# Mutations in a nanobody modelled against a DUF4177 domain-containing protein

The nanobody covered a surface of strands, loops and helix on a DUF4177 domain-containing protein from Alteromonadales, combining hydrophobic patches with charged side chains. All complexes were modelled, and the binding outcomes drawn from them are predictions rather than measurements.

Target sequence: MSKKIWNVKFIAGNPEIFTAVKIADKSPFTRAAANEAFENLASKGWRVWVEHVDTGERIAESSAEKQYSTQ

Starting nanobody: QVQLVESGGGLVQAGDSLRLACAASGITGSIDEMGWFRQAPGKEREYIARINWDDGSAYYADSVKGRYTISRDNAKNTAYLQMNSLKPEDTANYYCAALVKEPGDEWGEYDDYWGQGTQVTVSS

Here is the predicted structure of the unmutated complex.
């Protein structure tokens, strides 16, 4: 049985303005589910990472572009 | 489509007060936070304040702490910025912004929106 010990976090919106770090809905995940959420969010351009709920160890992190509202 | 409209700007004298409003329309998700920036000509944008929509917690930049108060009216989807003891250095275009959580997303996704700005000019 895989443990649900991985949070998927991402930077929402413009971090210059807002409390930008958010936890993906349904966190924490098993490793496999975290990788699925991570890949989906990263493919949409979010800066996203997977971290251990207790230690904060990061096992994946995207280099994705920021999404901002147009002006 | 989401629109943010600022109002309440104008020309005032040093020491005066102004109250800005930012009304959001077209919201289909839920507002997470609203906030205010300002930008003076030839300067970088400066964060001023933001408010958490659910619990009303407010956060301020040091440059305005004690002089400005942010508030919101959930029923009107409107944030307010009360500006007291205005100084010439407060002269700027004031923009509001909103962070909105989108409906229907499996893991939760957000968009941010900006208003067009309202000018505040403080004469000495």
């Amino acid at each position: 049985m895989s443990k649900k010990i991985w949070n998927v976090k991402f930077i929402a919106g413009n971090p210059e303005i807002f409390t930008a770090v958010k936890i993906a809905d349904k966190s924490p995940f098993t490793r496999a589910a975290a990788n699925e959420a991570f890949e989906n969010l990263a493919s949409k351009g979010w800066r996203v990472w997977v971290e251990h709920v207790d230690t904060g160890e990061r096992i994946a992190e995207s280099s994705a572009e920021k999404q901002y509202s147009t002006q | 489509q989401v629109q943010l409209v600022e109002s309440g700007g104008g020309l005032v004298q040093a020491g005066d007060s102004l109250r800005l409003a930012c009304a959001a329309s077209g919201i289909t998700g839920s507002i997470d936070e609203m906030g205010w920036f300002r930008q003076a000509p030839g300067k970088e944008r400066e964060y001023i304040a933001r408010i958490n929509w659910d619990d009303g917690s407010a956060y301020y930049a040091d440059s305005v702490k004690g002089r400005y108060t942010i508030s919101r009216d959930n029923a009107k989807n409107t944030a307010y910025l009360q500006m007291n003891s205005l100084k010439p250095e407060d002269t700027a275009n004031y923009y509001c912004a909103a962070l909105v959580k989108e409906p229907g997303d499996e893991w939760g996704e957000y968009d941010d929106y900006w208003g067009q700005g309202t000018q505040v000019t403080v004469s000495s």

Residues are numbered sequentially along each chain, not by an antibody scheme. Every mutation was made in the binder, and each trial was compared with the baseline, the best design up to that point.

## Trial 1: Tyr110Asp

Tyr110, in CDR3, lay against the target's strand residues Phe10, Ala12 and Lys22. With aspartate there, predicted affinity fell sharply. No reliable binding pose emerged, probably because a short, charged side chain could not cover this largely nonpolar patch, even with a lysine nearby.

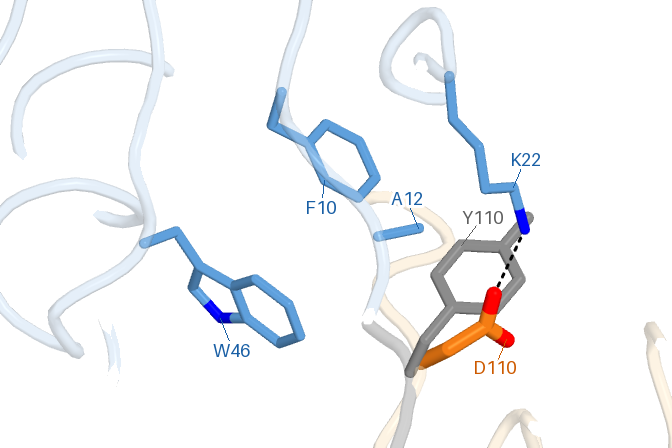
Tyr110Asp beside Phe10, Ala12, Lys22 and Trp46, with the old side chain gray, the new one orange and target residues blue. In every panel, a dashed line is a polar contact in that particular model; the text goes by what most predictions agree on, which may be fewer bonds.

## Trial 2: Tyr113Phe

Tyr113, in CDR3, had no persistent contact with the target. Removing its hydroxyl left predicted affinity essentially unchanged, and the baseline stood. Phenylalanine also made no lasting contact, suggesting that the hydroxyl contributed little.

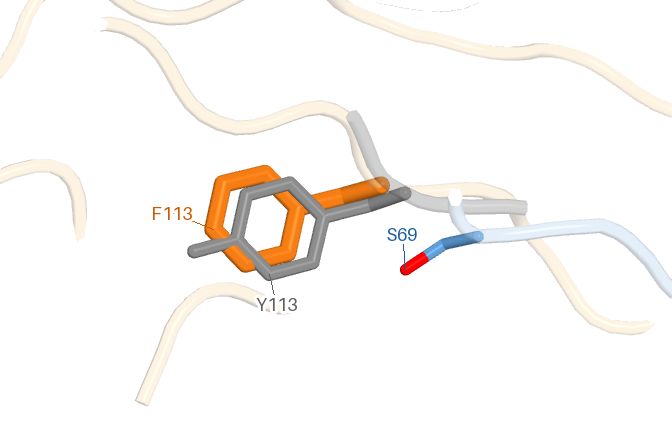
Tyr113Phe with target Ser69.

## Trial 3: Trp107Tyr

Trp107, in CDR3, rested on target Phe29 and the helix residues Ala37, Asn40 and Leu41, while its backbone hydrogen-bonded to that of target Asp25. Predicted affinity rose with tyrosine, which entered the baseline. These contacts all persisted, so they do not explain the gain, although the smaller ring may have fitted more comfortably.

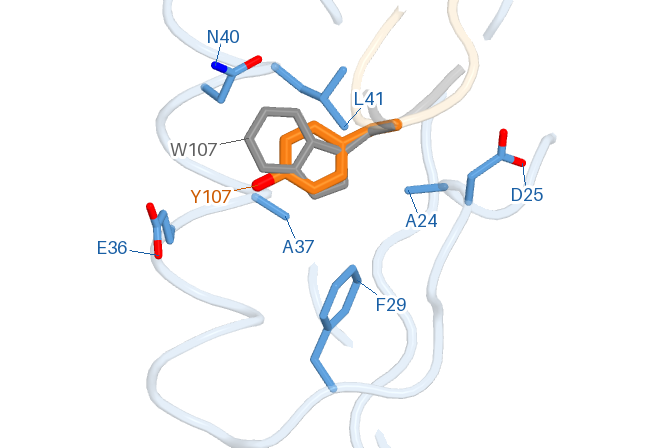
Trp107Tyr among target Asp25, Phe29, Ala37, Asn40 and Leu41.

## Trial 4: Arg50Leu, Glu109Ile and Tyr110His

Arg50, in CDR2, touched target Phe18 and hydrogen-bonded to Thr19. Glu109, in CDR3, contacted target Leu41 and Trp46 and formed a salt bridge with Lys44, while Tyr110 covered the strand patch. Together the mutations lowered predicted affinity. Leu50 lost the hydrogen bond, Ile109 the salt bridge and His110 the contact with target Phe10. Any of these losses could have been responsible.

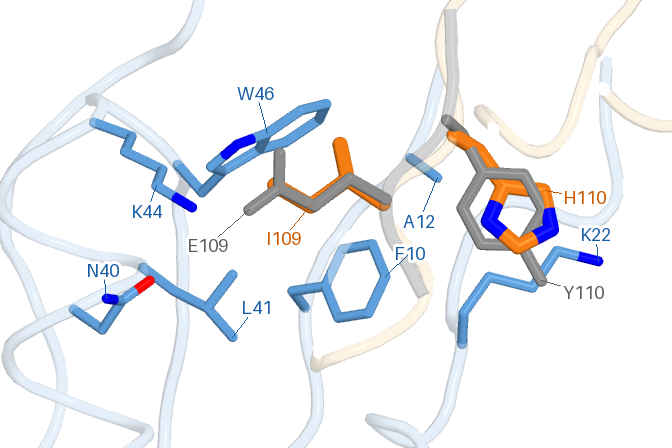
Glu109Ile and Tyr110His near target Phe10, Lys22, Leu41, Lys44 and Trp46.

## Trial 5: Glu33Ser, Ala97Val and Asp112Asn

Glu33, in CDR1, contacted target Phe18 and hydrogen-bonded to Thr19. In CDR3, Ala97 also met Phe18, and Asp112 only grazed the target around Gly13, Asn14 and Phe18. The combination raised predicted affinity and became the baseline.

Ser33 and Val97 still touched Phe18, though Ser33 gave up the bonding to Thr19. Asn112 hydrogen-bonded to the backbone of target Asn14 and Phe18, a plausible source of the gain, but this trial could not separate the mutations.

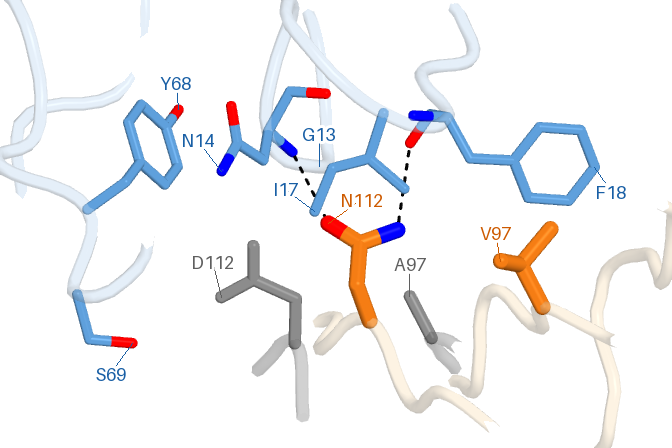
Asp112Asn and Ala97Val beside target Gly13, Asn14, Ile17 and Phe18.

## Trial 6: Leu99His

Leu99, in CDR3, sat against target Phe18. Histidine brought a large fall in predicted affinity. It reached target Ala12 as well as Phe18, but binder Arg50 and Asn112 lost their hydrogen bonds to the target's backbone. A polar ring probably suited this nonpolar spot poorly and disturbed its neighbours.

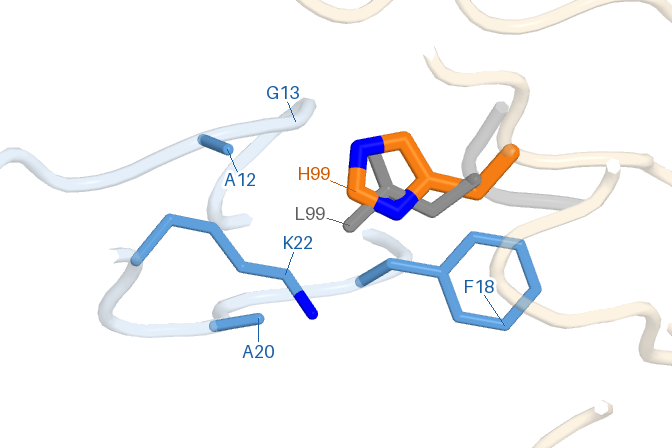
Leu99His near target Ala12, Phe18 and Ala20.

## Trial 7: Tyr110Asp

This mutation was tested again on the updated baseline, where Tyr110 still covered target Phe10, Ala12 and Lys22. Predicted affinity again fell steeply. The complex could not be modelled with confidence, suggesting that the intervening changes had not made the ring dispensable.

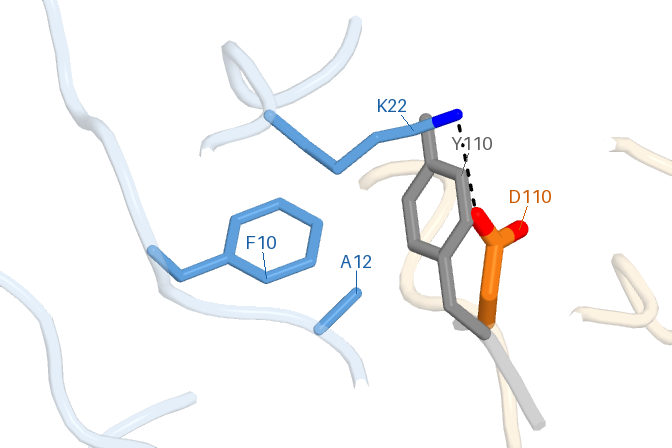
Tyr110Asp with target Phe10, Ala12 and Lys22.

## Trial 8: Asn112Asp

Asn112 hydrogen-bonded to the backbone of target Asn14 and Phe18. Restoring aspartate alone lowered predicted affinity. The bond to Asn14 remained, but that to Phe18 disappeared. An amide can donate hydrogen bonds as well as accept them, whereas a carboxylate only accepts, which may explain the preference.

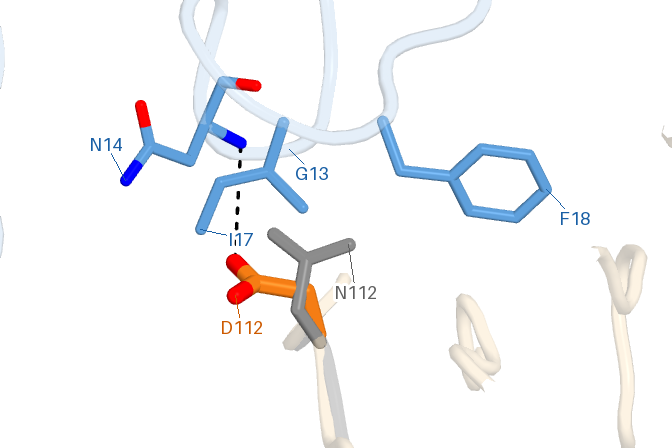
Asn112Asp beside target Gly13, Asn14, Ile17 and Phe18.

## Trial 9: Leu99Ser

Serine replaced the leucine that adjoined target Phe18. Predicted affinity fell markedly, and no dependable pose was found. Taken with the histidine result, this suggested that position 99 needed nonpolar bulk.

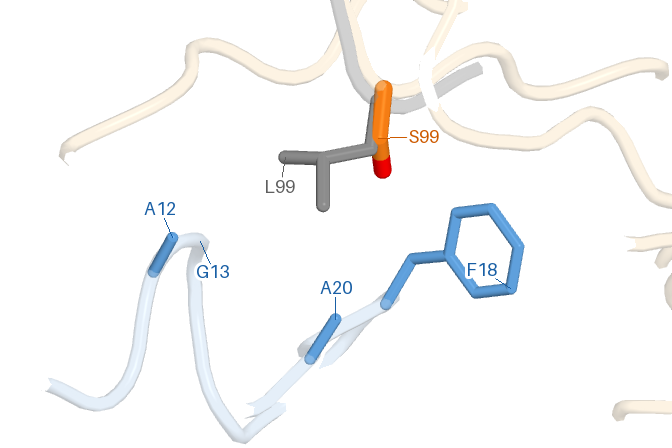
Leu99Ser, with the variant laid onto the earlier design's pose, near target Ala12, Phe18 and Ala20.

## Trial 10: Ser33Arg, Tyr110Lys and Asn112His

Ser33 touched target Phe18, Tyr110 occupied the strand patch, and Asn112 bonded to the target's loop backbone. A large fall in predicted affinity followed their replacement. The binder shifted, Arg33 made no stable contact, and His112 leaned on target Gly13 without the former hydrogen bonds. Lys110 lay close to target Lys22, so charge repulsion may have added to these losses.

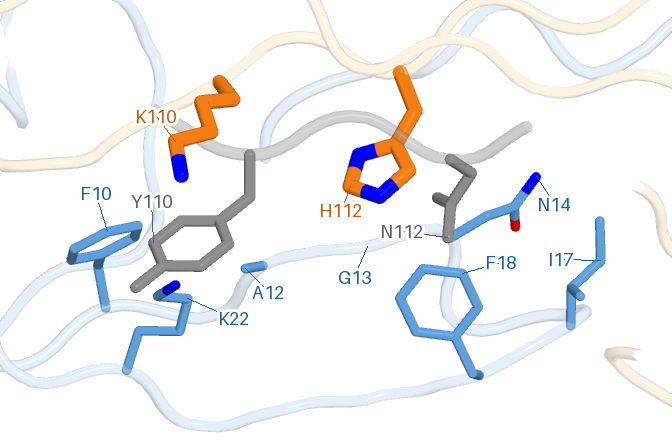
Asn112His and Tyr110Lys near target Phe10, Gly13, Asn14, Phe18 and Lys22.

## Trial 11: Val97Ala

Val97 lay against target Phe18. Returning it to alanine raised predicted affinity, and the reversion was carried forward. Ala97 kept the contact, while binder Phe37, in the framework, gained one with Phe18 and binder Leu99 lost its own. The smaller side chain probably let the target's ring settle toward the framework. The gain in trial 5 thus appeared to have come despite valine.

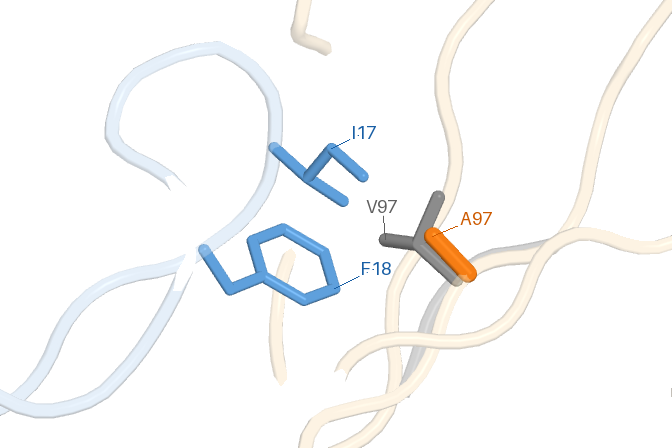
Val97Ala beside target Ile17 and Phe18.

## Trial 12: Ala97Ile

Ala97 presented only a methyl group to target Phe18. With isoleucine, predicted affinity fell substantially. Ile97 still touched Phe18, which regained binder Leu99 but lost binder Phe37. As with valine, the added bulk seemed to hold the ring away from the framework.

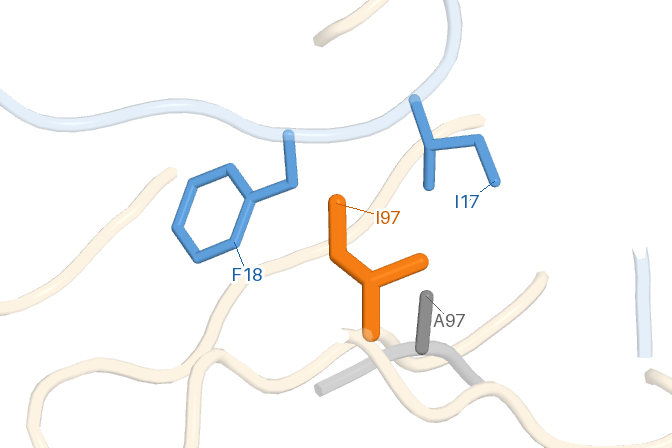
Ala97Ile beside target Ile17 and Phe18.

## Trial 13: Met34Leu, Ala97Tyr and Glu106Phe

Met34, in CDR1, brushed target Phe18, Ala97 sat against it, and Glu106, in CDR3, formed a salt bridge with target Lys26. Predicted affinity fell far below the baseline. Leu34 made no lasting contact, and Phe106 traded the salt bridge for packing and a backbone hydrogen bond with Lys26. Tyr97 reached target Ile17 and Phe18, but binder Phe37 again lost Phe18. Crowding at position 97 was a plausible cause, though it was not isolated.

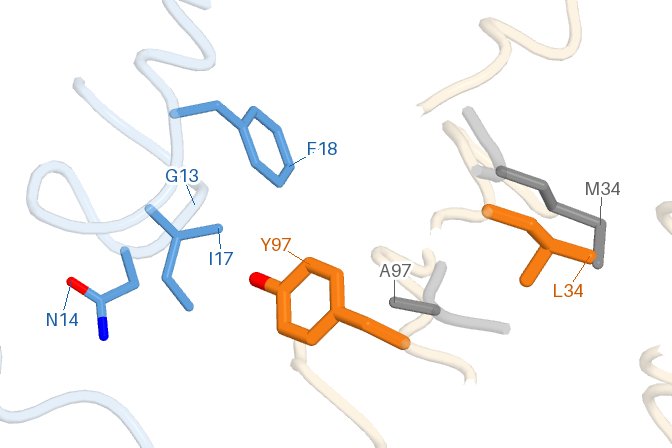
Ala97Tyr and Met34Leu near target Asn14, Ile17 and Phe18.

## Trial 14: Tyr107Trp, Gly108Pro and Asn112Asp

Tyr107 lay between target Phe29 and the helix, and the backbone of Gly108, also in CDR3, hydrogen-bonded to target Lys44. Asn112 held the target's loop backbone. These mutations produced a steep fall in predicted affinity.

Trp107 lost target Asp25 and Phe29, Pro108 merely skimmed target Trp46, and Asp112 lacked the bond to target Phe18. Proline may have distorted CDR3, but the other mutations each reversed a favorable change, so its share was unclear.

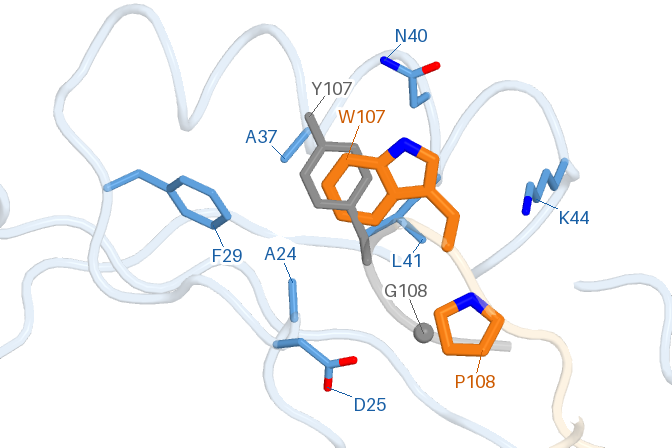
Tyr107Trp and Gly108Pro near target Asp25, Phe29, Asn40, Leu41 and Lys44.

## Trial 15: Asn112Ser

Asn112 touched target Asn14 and Ile17 and hydrogen-bonded to the backbone of Asn14 and Phe18. Predicted affinity fell with serine. The hydrogen bonds survived, as a hydroxyl can both donate and accept, but binder Phe37 lost contact with target Ile17. The contacts offered little further explanation.

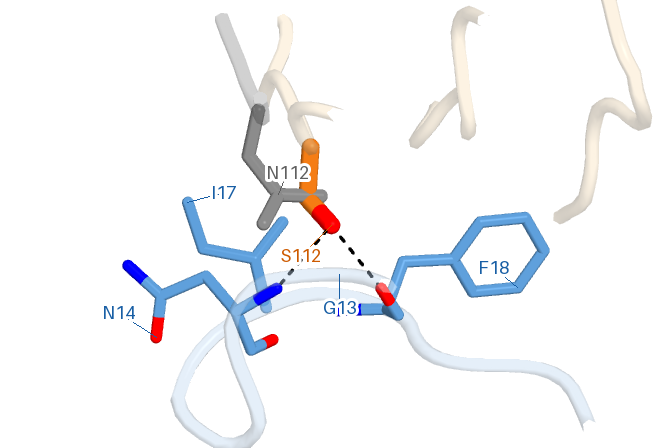
Asn112Ser beside target Asn14, Ile17 and Phe18.

## Trial 16: Asn112Val

Valine took the place of the asparagine bonded to target Asn14 and Phe18. The result was a large fall in predicted affinity. Val112 contacted target Tyr68 instead of the loop, probably because its side chain could not form hydrogen bonds. New nonpolar contacts by binder Leu99 and Glu109 did not compensate.

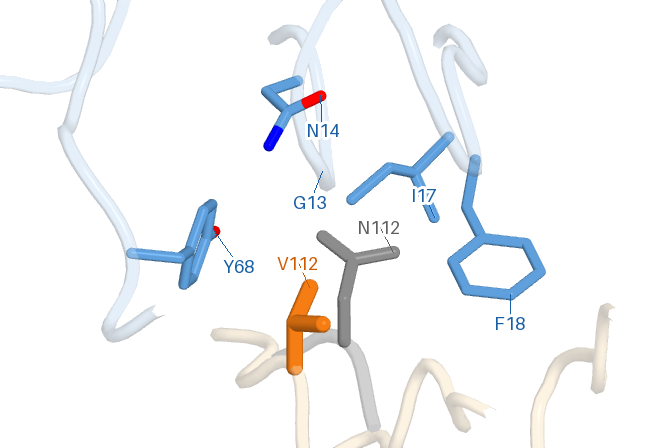
Asn112Val near target Asn14, Ile17, Phe18 and Tyr68.

## Trial 17: Asn112Asp

Aspartate was retested with alanine at position 97, where Asn112 still bonded to target Asn14 and Phe18. Predicted affinity fell sharply, a larger penalty than in trial 8. Asp112 touched Phe18 without hydrogen-bonding to the loop, and binder Arg50 lost its bond to the backbone of target Thr19. A charge without a bonding partner was probably costly here.

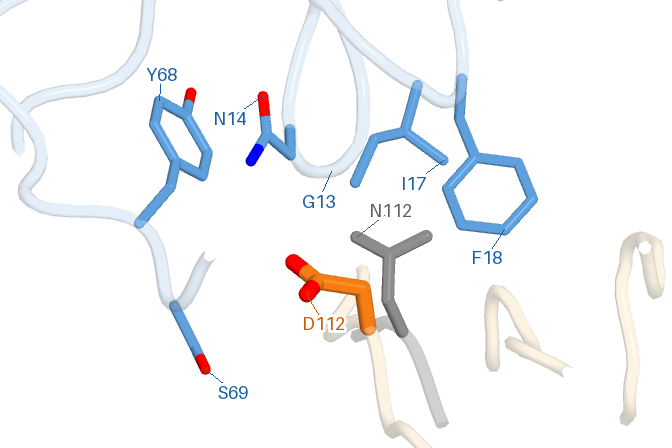
Asn112Asp near target Gly13, Asn14, Ile17 and Phe18.

## The final design

The best design was the baseline from trial 11, which differed from the start by Glu33Ser, Trp107Tyr and Asp112Asn. Its predicted affinity was far higher, and its interface was modelled with confidence. Glu33Ser was never tested alone, so its contribution remained unknown.

Final nanobody: QVQLVESGGGLVQAGDSLRLACAASGITGSIDSMGWFRQAPGKEREYIARINWDDGSAYYADSVKGRYTISRDNAKNTAYLQMNSLKPEDTANYYCAALVKEPGDEYGEYDNYWGQGTQVTVSS

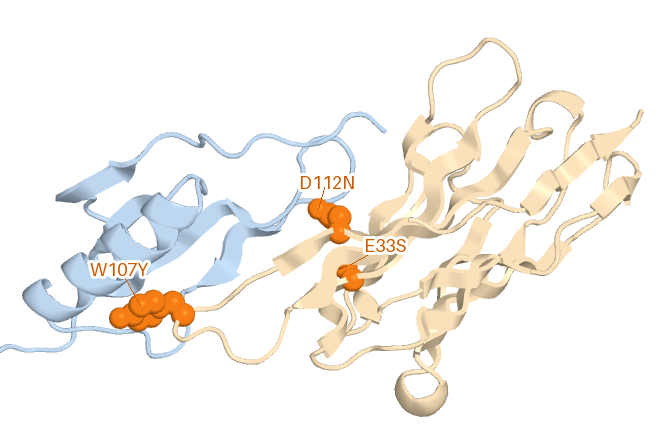
The whole final complex, with the target pale blue, the binder pale orange and side chains that differ from the start as orange spheres.

## What this target wants from a binder

Around target Ile17 and Phe18, the predictions favored a close fit over added bulk. Alanine at binder position 97 appeared to leave room for Phe18 to meet binder Phe37, with binder Tyr47, Arg50 and Trp114 completing that surface. Leucine was preferred to polar residues at 99, even though it no longer touched Phe18 in the final model. At 112, the target's loop backbone favored a neutral side chain able to donate hydrogen bonds, with asparagine ahead of serine.

Tyrosine was favored at binder position 110, over target Phe10, Ala12 and Lys22, and at 107, between target Phe29 and the helix. Binder Asp32, Lys101, Asp105 and Glu106 formed salt bridges with target Lys22, Asp25, Lys44 and Lys26, respectively, although none was tested alone.

The predictions argued against anything larger than alanine at 97, polar residues at 99, charge at 110, and acidic or nonpolar side chains at 112.